Biochemist: The target is RutC, an aminoacrylate peracid reductase, and the binder is a nanobody.

Target sequence: MPKEYINPAGVPRSPYFTRILSITKPSKLIYIAGQVPTDENSRPIHVGDIRAQFRAILDALTVQLKAVGASWDDVVFRRVYAIDVSAYVERCLRDETFPIPWSRDRPSPSTLIGVTALANPDFLIELEIAAVTAD

Starting nanobody: QLQLVETGGGLVKPGGSLRLSCVVSGFTIYFNGMAWVRQAPGKELEWVSSISELGRKIYYEDSVKGRFTISTDNAKNTLYLQMSSLKPEDTAVYYCARTKYTTKSSSFDHWGQGTQVTVSS

In silico complex, binder last:
């Protein structure tokens, strides 16, 4: 299952995502519902703290990836929905002390979208991912 | 790009202590299962201890329980094995490894080069 990370000439590059990820002969396509920062009873957690909310999202997605025999190495797309885009960028994306589970050398394609509301007013951020495996 | 580098091995008398370190680059250990595996001279690889992704579960092989402690420092992206009450049978090359899970099994997909531990009077 070849994966090609492509940043073509004539299109500006970014350190936070690759422009194109092309996958030949995928065996298993994995779509994971958008993750919000909740406890095991679906209650909001870390209210007002975007770093802690994003960490909780990443923890929950790690569990879900493992449940289907995948890892963060298999993630091929990330979509971030944030109430305050600048807070996400400054406190999570550009902060080198914030641990990310994906490669800084070959990050997947990604979309970052500012939104006026998420499903609960206490959610500052939501992350949707897709993965592909060869099994 | 992916590197696991073990240090801290050496020669120690029975009953002594050592702390092994594994400095990881290329991935974040917190989001991954990690393990220590050893190989004594002329013997097969033997699993020693594991820590799961998110640090949720820790496991030990029976012969090292109560003597060895696995831990991490996520800020330094480093895995540790604190070894105490060392015995001659603990003599081995110790490897740091990343766990790979499938829906039904686990294995190790990346390894360090190992560090020698010798327990001898």
């Amino acid at each position: 299952m070849p994966k090609e990370y492509i940043n073509p000439a004539g299109v500006p590059r970014s350190p936070y995502f690759t422009r194109i990820l092309s996958i030949t002969k995928p065996s298993k396509l994995i779509y994971i519902a958008g993750q919000v920062p909740t406890d095991e009873n679906s209650r909001p957690i870390h209210v007002g703290d975007i770093r802690a909310q994003f960490r909780a999202i990443l923890d929950a997605l790690t569990v879900q990836l493992k449940a289907v025999g995948a890892s963060w190495d298999d993630v091929v797309f990330r979509r971030v929905y944030a109430i305050d885009v600048s807070a996400y960028v400054e406190r999570c994306l550009r902060d080198e002390t914030f641990p990310i589970p994906w490669s800084r050398d070959r990050p997947s394609p990604s979309t970052l979208i500012g939104v006026t509301a998420l499903a609960n007013p206490d959610f500052l951020i939501e992350l949707e991912i897709a993965a592909v495996t060869a099994d | 790009q992916l590197q696991l580098v073990e240090t801290g091995g050496g020669l120690v008398k029975p009953g002594g202590s050592l702390r092994l370190s594994c400095v990881v680059s290329g991935f974040t250990i917190y989001f991954n299962g990690m393990a220590w595996v050893r190989q004594a001279p002329g013997k097969e690889l033997e699993w020693v201890s594991s820590i799961s992704e998110l640090g949720r579960k820790i496991y030990y092989e029976d012969s090292v329980k109560g003597r060895f402690t696995i831990s991490t420092d996520n800020a330094k992206n480093t895995l540790y094995l604190q070894m105490s009450s060392l015995k001659p049978e603990d003599t081995a090359v110790y490897y740091c490894a990343r766990t790979k899970y499938t829906t039904k099994s686990s294995s190790f997909d990346h390894w360090g080069q190992g560090t020698q531990v010798t327990v001898s009077s």

Where does it sit?

Structural biologist: Along the target's helical stretch from Arg55 to Asp73 and the loop around Pro99, Ile100 and Pro101. All structures and binding outcomes here are computed, not measured. Numbering runs sequentially along each chain, with no antibody scheme.

Biochemist: What about Thr28Phe + Leu54Tyr? The nanobody's Thr28, in CDR1, hydrogen-bonds to the target's Ile100 backbone, and its Leu54, in CDR2, rests against Asp59 and Thr62.

Structural biologist: That candidate scores far below the start, which remains the parent, our best design so far. No reliable pose emerges; the rings may be too bulky.

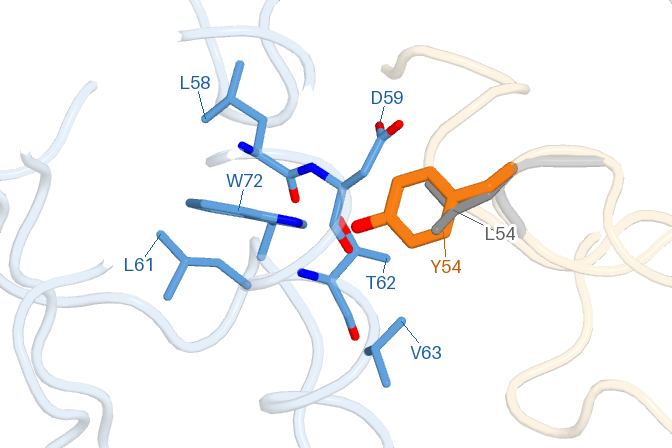
Leu54Tyr overlaid on the parent's pose, with the old side chain gray, the new one orange, and target residues including Asp59 and Thr62 blue. Only one of the repeated predictions is pictured each time, with dashes for its possible hydrogen bonds; a bond that most other predictions lack is treated as absent in the text.

Biochemist: And Thr28Gln + Phe31Arg? Phe31, in CDR1, lies against the target's Leu58, Pro99, Ile100 and Pro101.

Structural biologist: It is a much poorer predicted binder, with no dependable placement. A charge probably suits that hydrophobic patch badly, though replacing Thr28 could also matter.

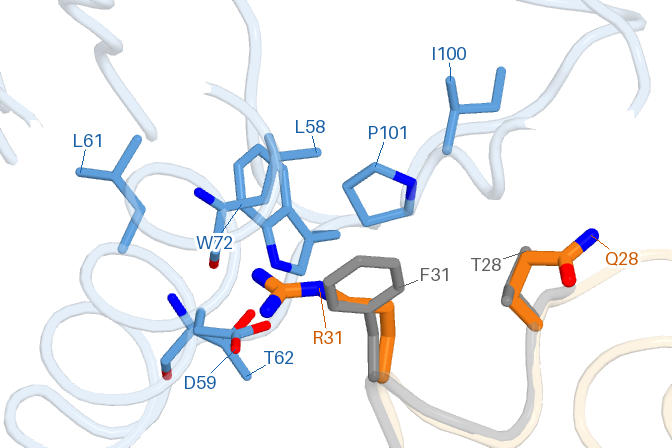
Thr28Gln + Phe31Arg overlaid near target Leu58, Ile100 and Pro101.

Biochemist: In CDR3, Tyr101 leans on the target's Lys66 and Thr102 grazes Gly69. What does Tyr101Trp + Thr102Leu do?

Structural biologist: The pair is predicted to be harmful. Neither new side chain holds a contact, so the added hydrophobic surface apparently goes unused.

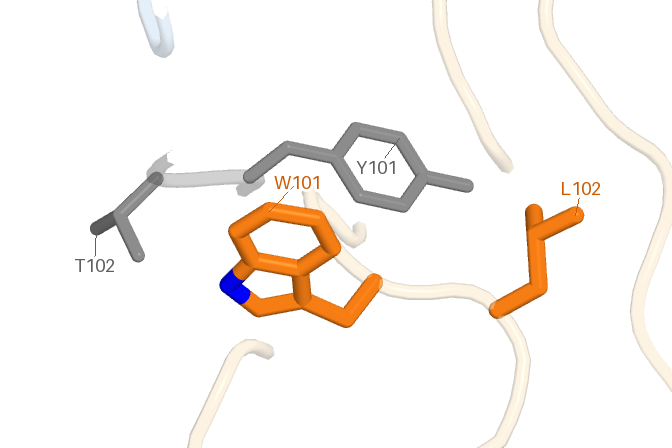
Tyr101Trp + Thr102Leu, with no target residue near enough to draw.

Biochemist: Arg56, in CDR2, brushes the target's Val63, while Thr103, in CDR3, sits against Val68. How does Arg56Trp + Thr103Tyr fare?

Structural biologist: It scores below the parent. Trp56 settles on Val63, but Tyr103 only skims Gly69. Losing Val68 may outweigh the gain.

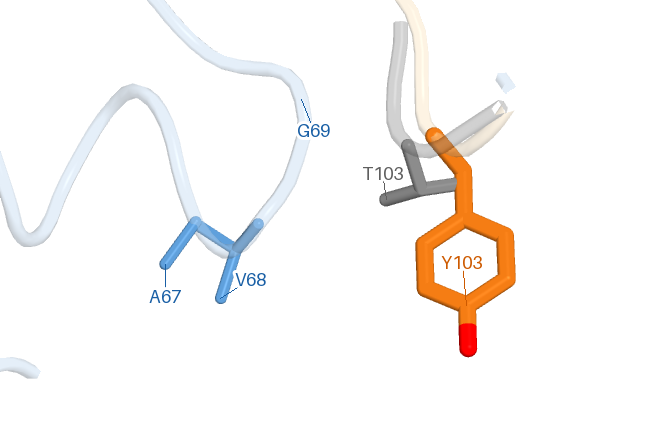
Thr103Tyr with target Ala67, Val68 and Gly69.

Biochemist: What of Phe31Tyr + Lys57Asp? Phe31 occupies the hydrophobic patch, and Lys57, in CDR2, has no regular partner.

Structural biologist: This is a better predicted binder and becomes the parent. Tyr31 keeps the target's Leu58, Ile100 and Pro101, Asp57 has no steady contact, and the nanobody's Tyr30 stops packing against target Arg55. Tyrosine plausibly preserves the aromatic fit while offering a hydroxyl, but either edit could be responsible.

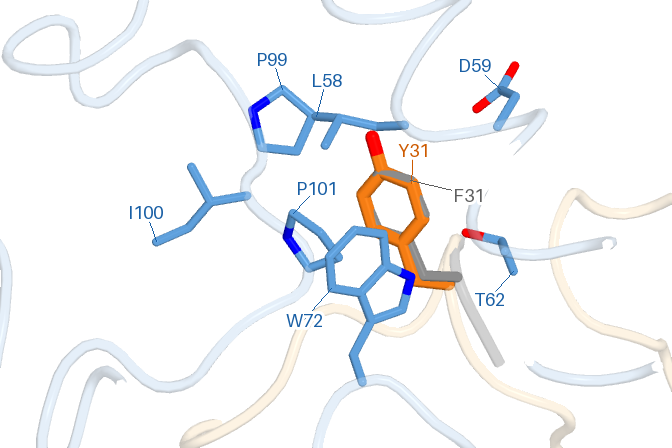
Phe31Tyr with target Leu58, Trp72, Pro99, Ile100 and Pro101.

Biochemist: And Arg56His + Thr103Tyr? Arg56 still brushes the target's Val63, and Thr103 now just grazes Val68 and Gly69.

Structural biologist: That scores below the new parent. Neither replacement engages the target, and the nanobody's Tyr101 comes off Lys66, which may explain the drop.

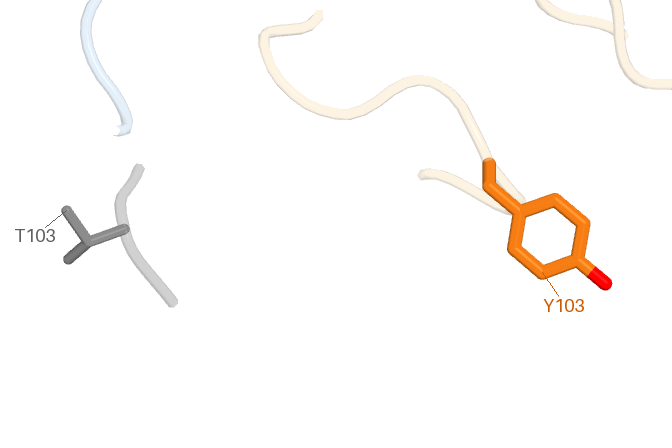
Thr103Tyr, with no target residue within drawing range.

Biochemist: Glu53, in CDR2, lies against the target's Thr62 and Lys66 and forms a salt bridge with that lysine. What happens with Glu53Trp + Arg56Trp?

Structural biologist: Those edits are predicted to be very harmful, and the pose becomes uncertain. Tryptophan cannot replace the charge pairing, a likely cause.

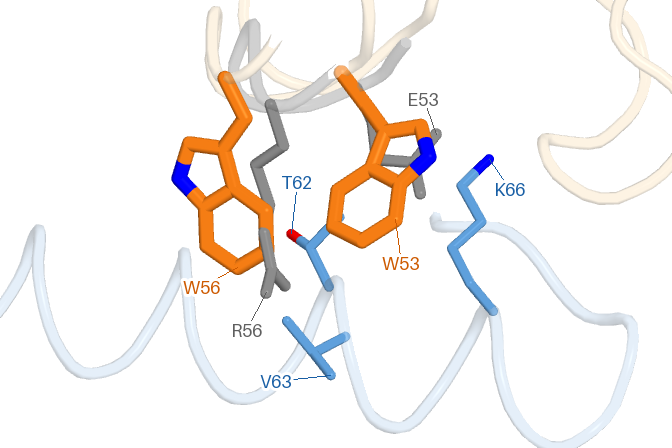
Glu53Trp + Arg56Trp with target Thr62, Val63 and Lys66.

Biochemist: How about Arg56Lys + Tyr101His, at the light contact with target Val63 and the packing against Lys66?

Structural biologist: Together they are predicted to be harmless, without a gain, so the parent stays. Lys56 brushes Val63 as arginine does, and His101 only grazes Gly69. The tyrosine's packing seems dispensable.

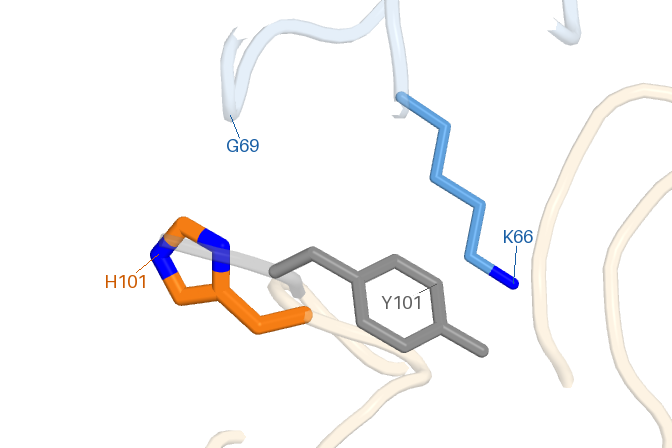
Tyr101His with target Lys66 and Gly69.

Biochemist: And Tyr31Trp + Thr103Ile? Tyr31 sits among the target's Leu58, Ile100 and Pro101, while Thr103 skims Val68 and Gly69.

Structural biologist: The candidate scores far below the parent and cannot be placed reliably. Tryptophan may be too large for the patch, although its effect isn't separated from isoleucine's.

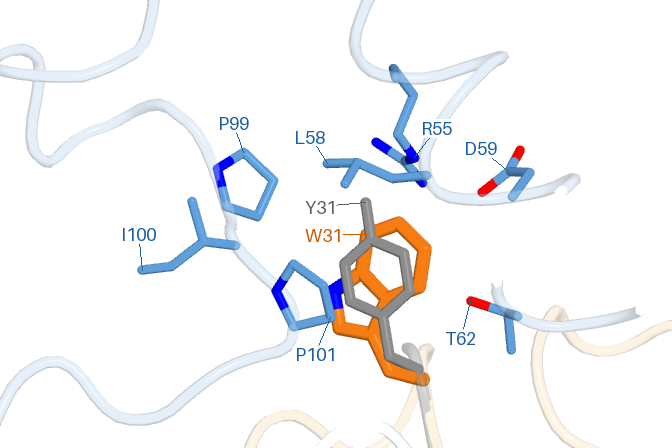
Tyr31Trp with target Leu58, Pro99, Ile100 and Pro101.

Biochemist: With Tyr101 still on the target's Lys66 and Thr102 just reaching Gly69, what does Tyr101Glu + Thr102Tyr give?

Structural biologist: It scores about level with the parent and isn't kept. Glu101 finds no lasting partner. Tyr102 packs against Lys66 and hydrogen-bonds to it, while the nanobody's Glu53 loses its packing there. The gains and losses may cancel.

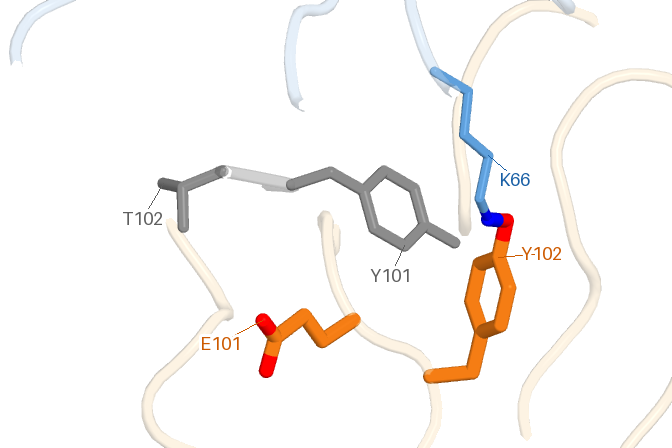
Tyr101Glu + Thr102Tyr with target Lys66.

Biochemist: What about Asn32Phe + Tyr101His? Asn32, in CDR1, has no consistent contact, and Tyr101 rests on target Lys66.

Structural biologist: This scores above the parent, and both edits carry forward. Phe32 lies against the target's Ser71 and Asp73, and His101 against Gly69, Ala70 and Ser71. Covering that stretch probably helps. Tyr101His also appears in a neutral pair, which hints at Phe32, but the two could cooperate.

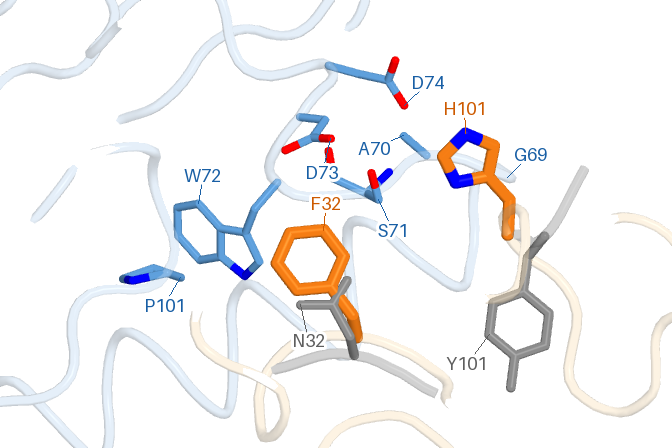
Asn32Phe + Tyr101His with target Gly69, Ala70, Ser71 and Asp73.

Biochemist: In this parent, Thr103 has no stable contact. What does Thr103Leu do alone?

Structural biologist: It is predicted to be helpful and joins the parent. Leu103 packs against the target's Val68 and Gly69, presumably because a longer nonpolar side chain can reach and cover that surface.

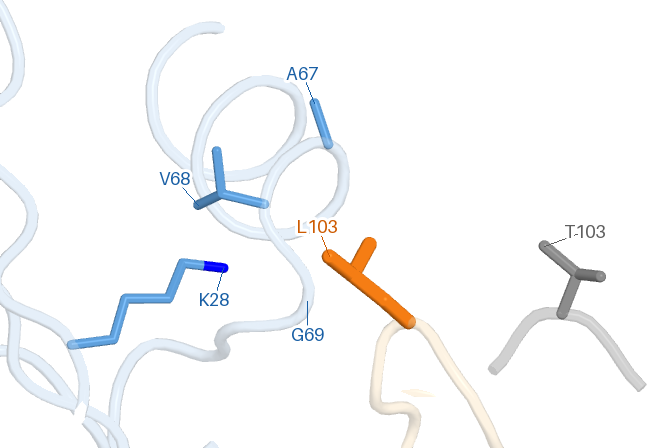
Thr103Leu with target Lys28, Ala67, Val68 and Gly69.

Biochemist: And Glu53Arg, at the residue that lies against target Thr62 and pairs with Lys66?

Structural biologist: It makes a far poorer predicted binder, without a trustworthy pose. Here the loss belongs to a single edit. Reversing the charge likely turns attraction to Lys66 into repulsion.

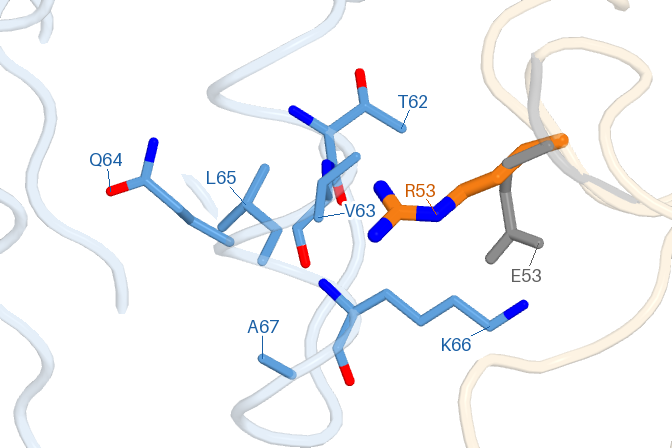
Glu53Arg overlaid near target Thr62, Val63 and Lys66.

Biochemist: What about Glu53Tyr + Leu54Gln, changing that glutamate and the leucine on the target's Asp59 and Thr62?

Structural biologist: That scores far below the parent. Yet Tyr53 lies against Thr62, Val63 and Lys66, and Gln54 meets Asp59, hydrogen-bonding to its side chain and backbone. These contacts apparently cannot make up for the salt bridge, the leucine's nonpolar packing, or both.

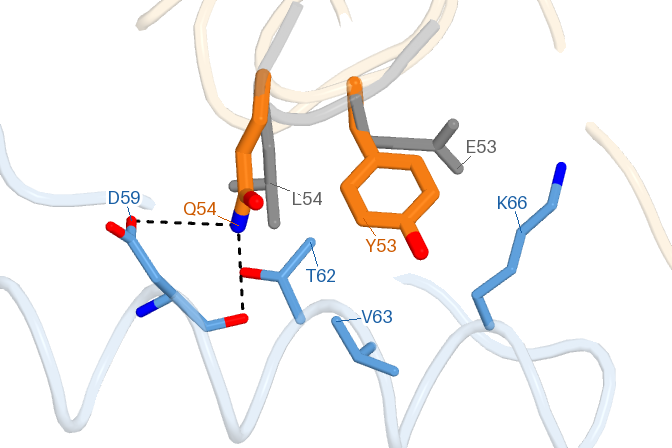
Glu53Tyr + Leu54Gln with target Asp59, Thr62, Val63 and Lys66.

Biochemist: Phe32 covers the target's Ser71 and Asp73, and Arg98, in CDR3, forms a salt bridge with Asp73. How does Phe32Leu + Arg98His fare?

Structural biologist: It is predicted to be very harmful. Leu32 holds no contact, and His98 merely grazes Ser71. The pose shifts: the nanobody's Phe27 meets the target's Asp73, Trp102 and Ser103, while the nanobody's Leu103 leaves Val68 and Gly69. The ring, the salt bridge or both probably help set the orientation.

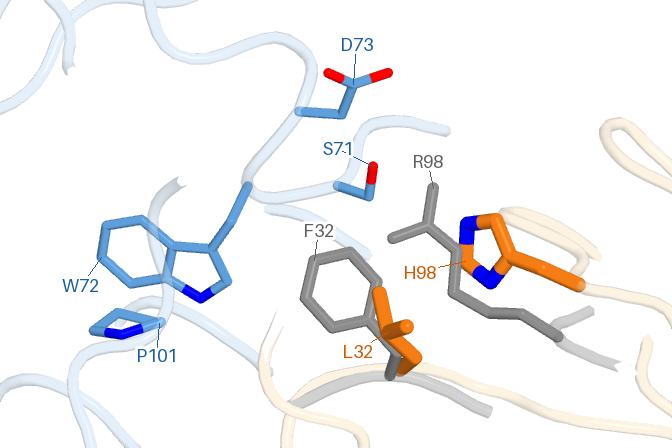
Phe32Leu + Arg98His with target Ser71, Trp72, Asp73 and Pro101.

Biochemist: And Arg56Tyr + Leu103Thr? Arg56 lightly touches the target's Val63, and Leu103 covers Val68 and Gly69.

Structural biologist: It is a poorer predicted binder. Tyr56 only brushes Val63, and Thr103 has no steady contact. Losing the leucine's packing is the likely reason, consistent with the effect of Thr103Leu alone.

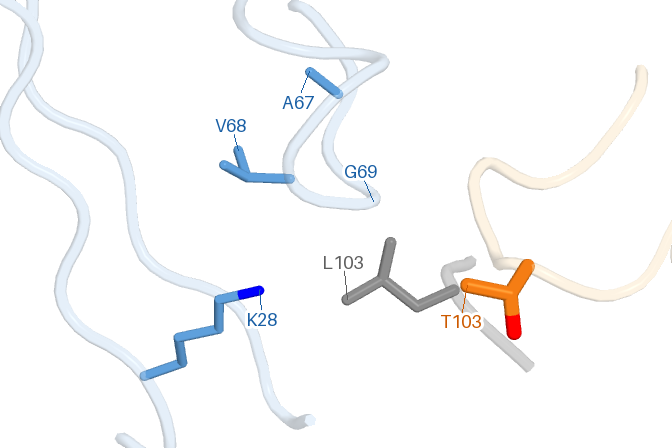
Leu103Thr with target Lys28, Ala67, Val68 and Gly69.

Biochemist: Which design comes out best overall?

Structural biologist: The one carrying Phe31Tyr + Asn32Phe + Lys57Asp + Tyr101His + Thr103Leu, a far better predicted binder than the start.

Its sequence: QLQLVETGGGLVKPGGSLRLSCVVSGFTIYYFGMAWVRQAPGKELEWVSSISELGRDIYYEDSVKGRFTISTDNAKNTLYLQMSSLKPEDTAVYYCARTKHTLKSSSFDHWGQGTQVTVSS

Its interface is modelled with confidence. Tyr31 also reaches the target's Trp72 and hydrogen-bonds to the Pro99 backbone, whereas His101 is not among the main contacts.

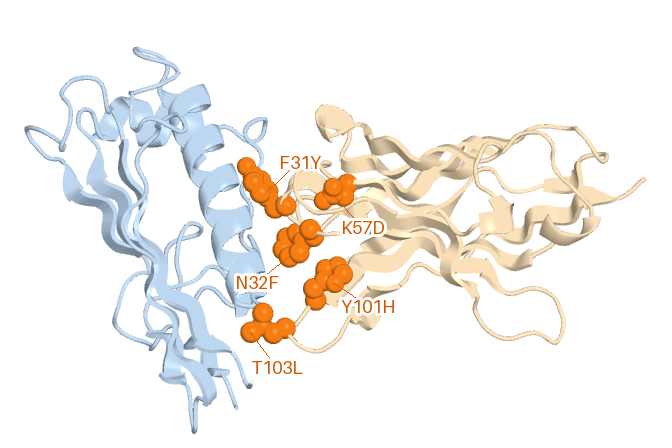
The whole final complex, with the target pale blue, the nanobody pale orange and side chains that differ from the start as orange spheres.

Biochemist: So what does this target want from a binder?

Structural biologist: The predictions favor complementary charges: an acidic Glu53 facing the target's Lys66, and a basic Arg98 facing its Asp73, though only Glu53 is tested alone. They also favor Tyr31 on the hydrophobic patch around target Leu58 and Pro101, an aromatic Phe32 over Ser71 and Asp73, and a nonpolar Leu103 on Val68 and Gly69. The best design retains the nanobody's small, polar Thr28 at the target's Ile100 backbone, its Tyr30 hydrogen-bonded to Asp59, and its Leu54 against Asp59 and Thr62. Nanobody position 101 seems more tolerant, and no candidate changing Arg56 gains anything.

The predictions disfavor reversing the charge at nanobody position 53. On the weaker evidence of paired edits, they also disfavor aromatic rings there, arginine or tryptophan at 31, larger residues at 28, tyrosine or glutamine at 54, tyrosine or isoleucine at 103, and giving up Phe32 and Arg98 together.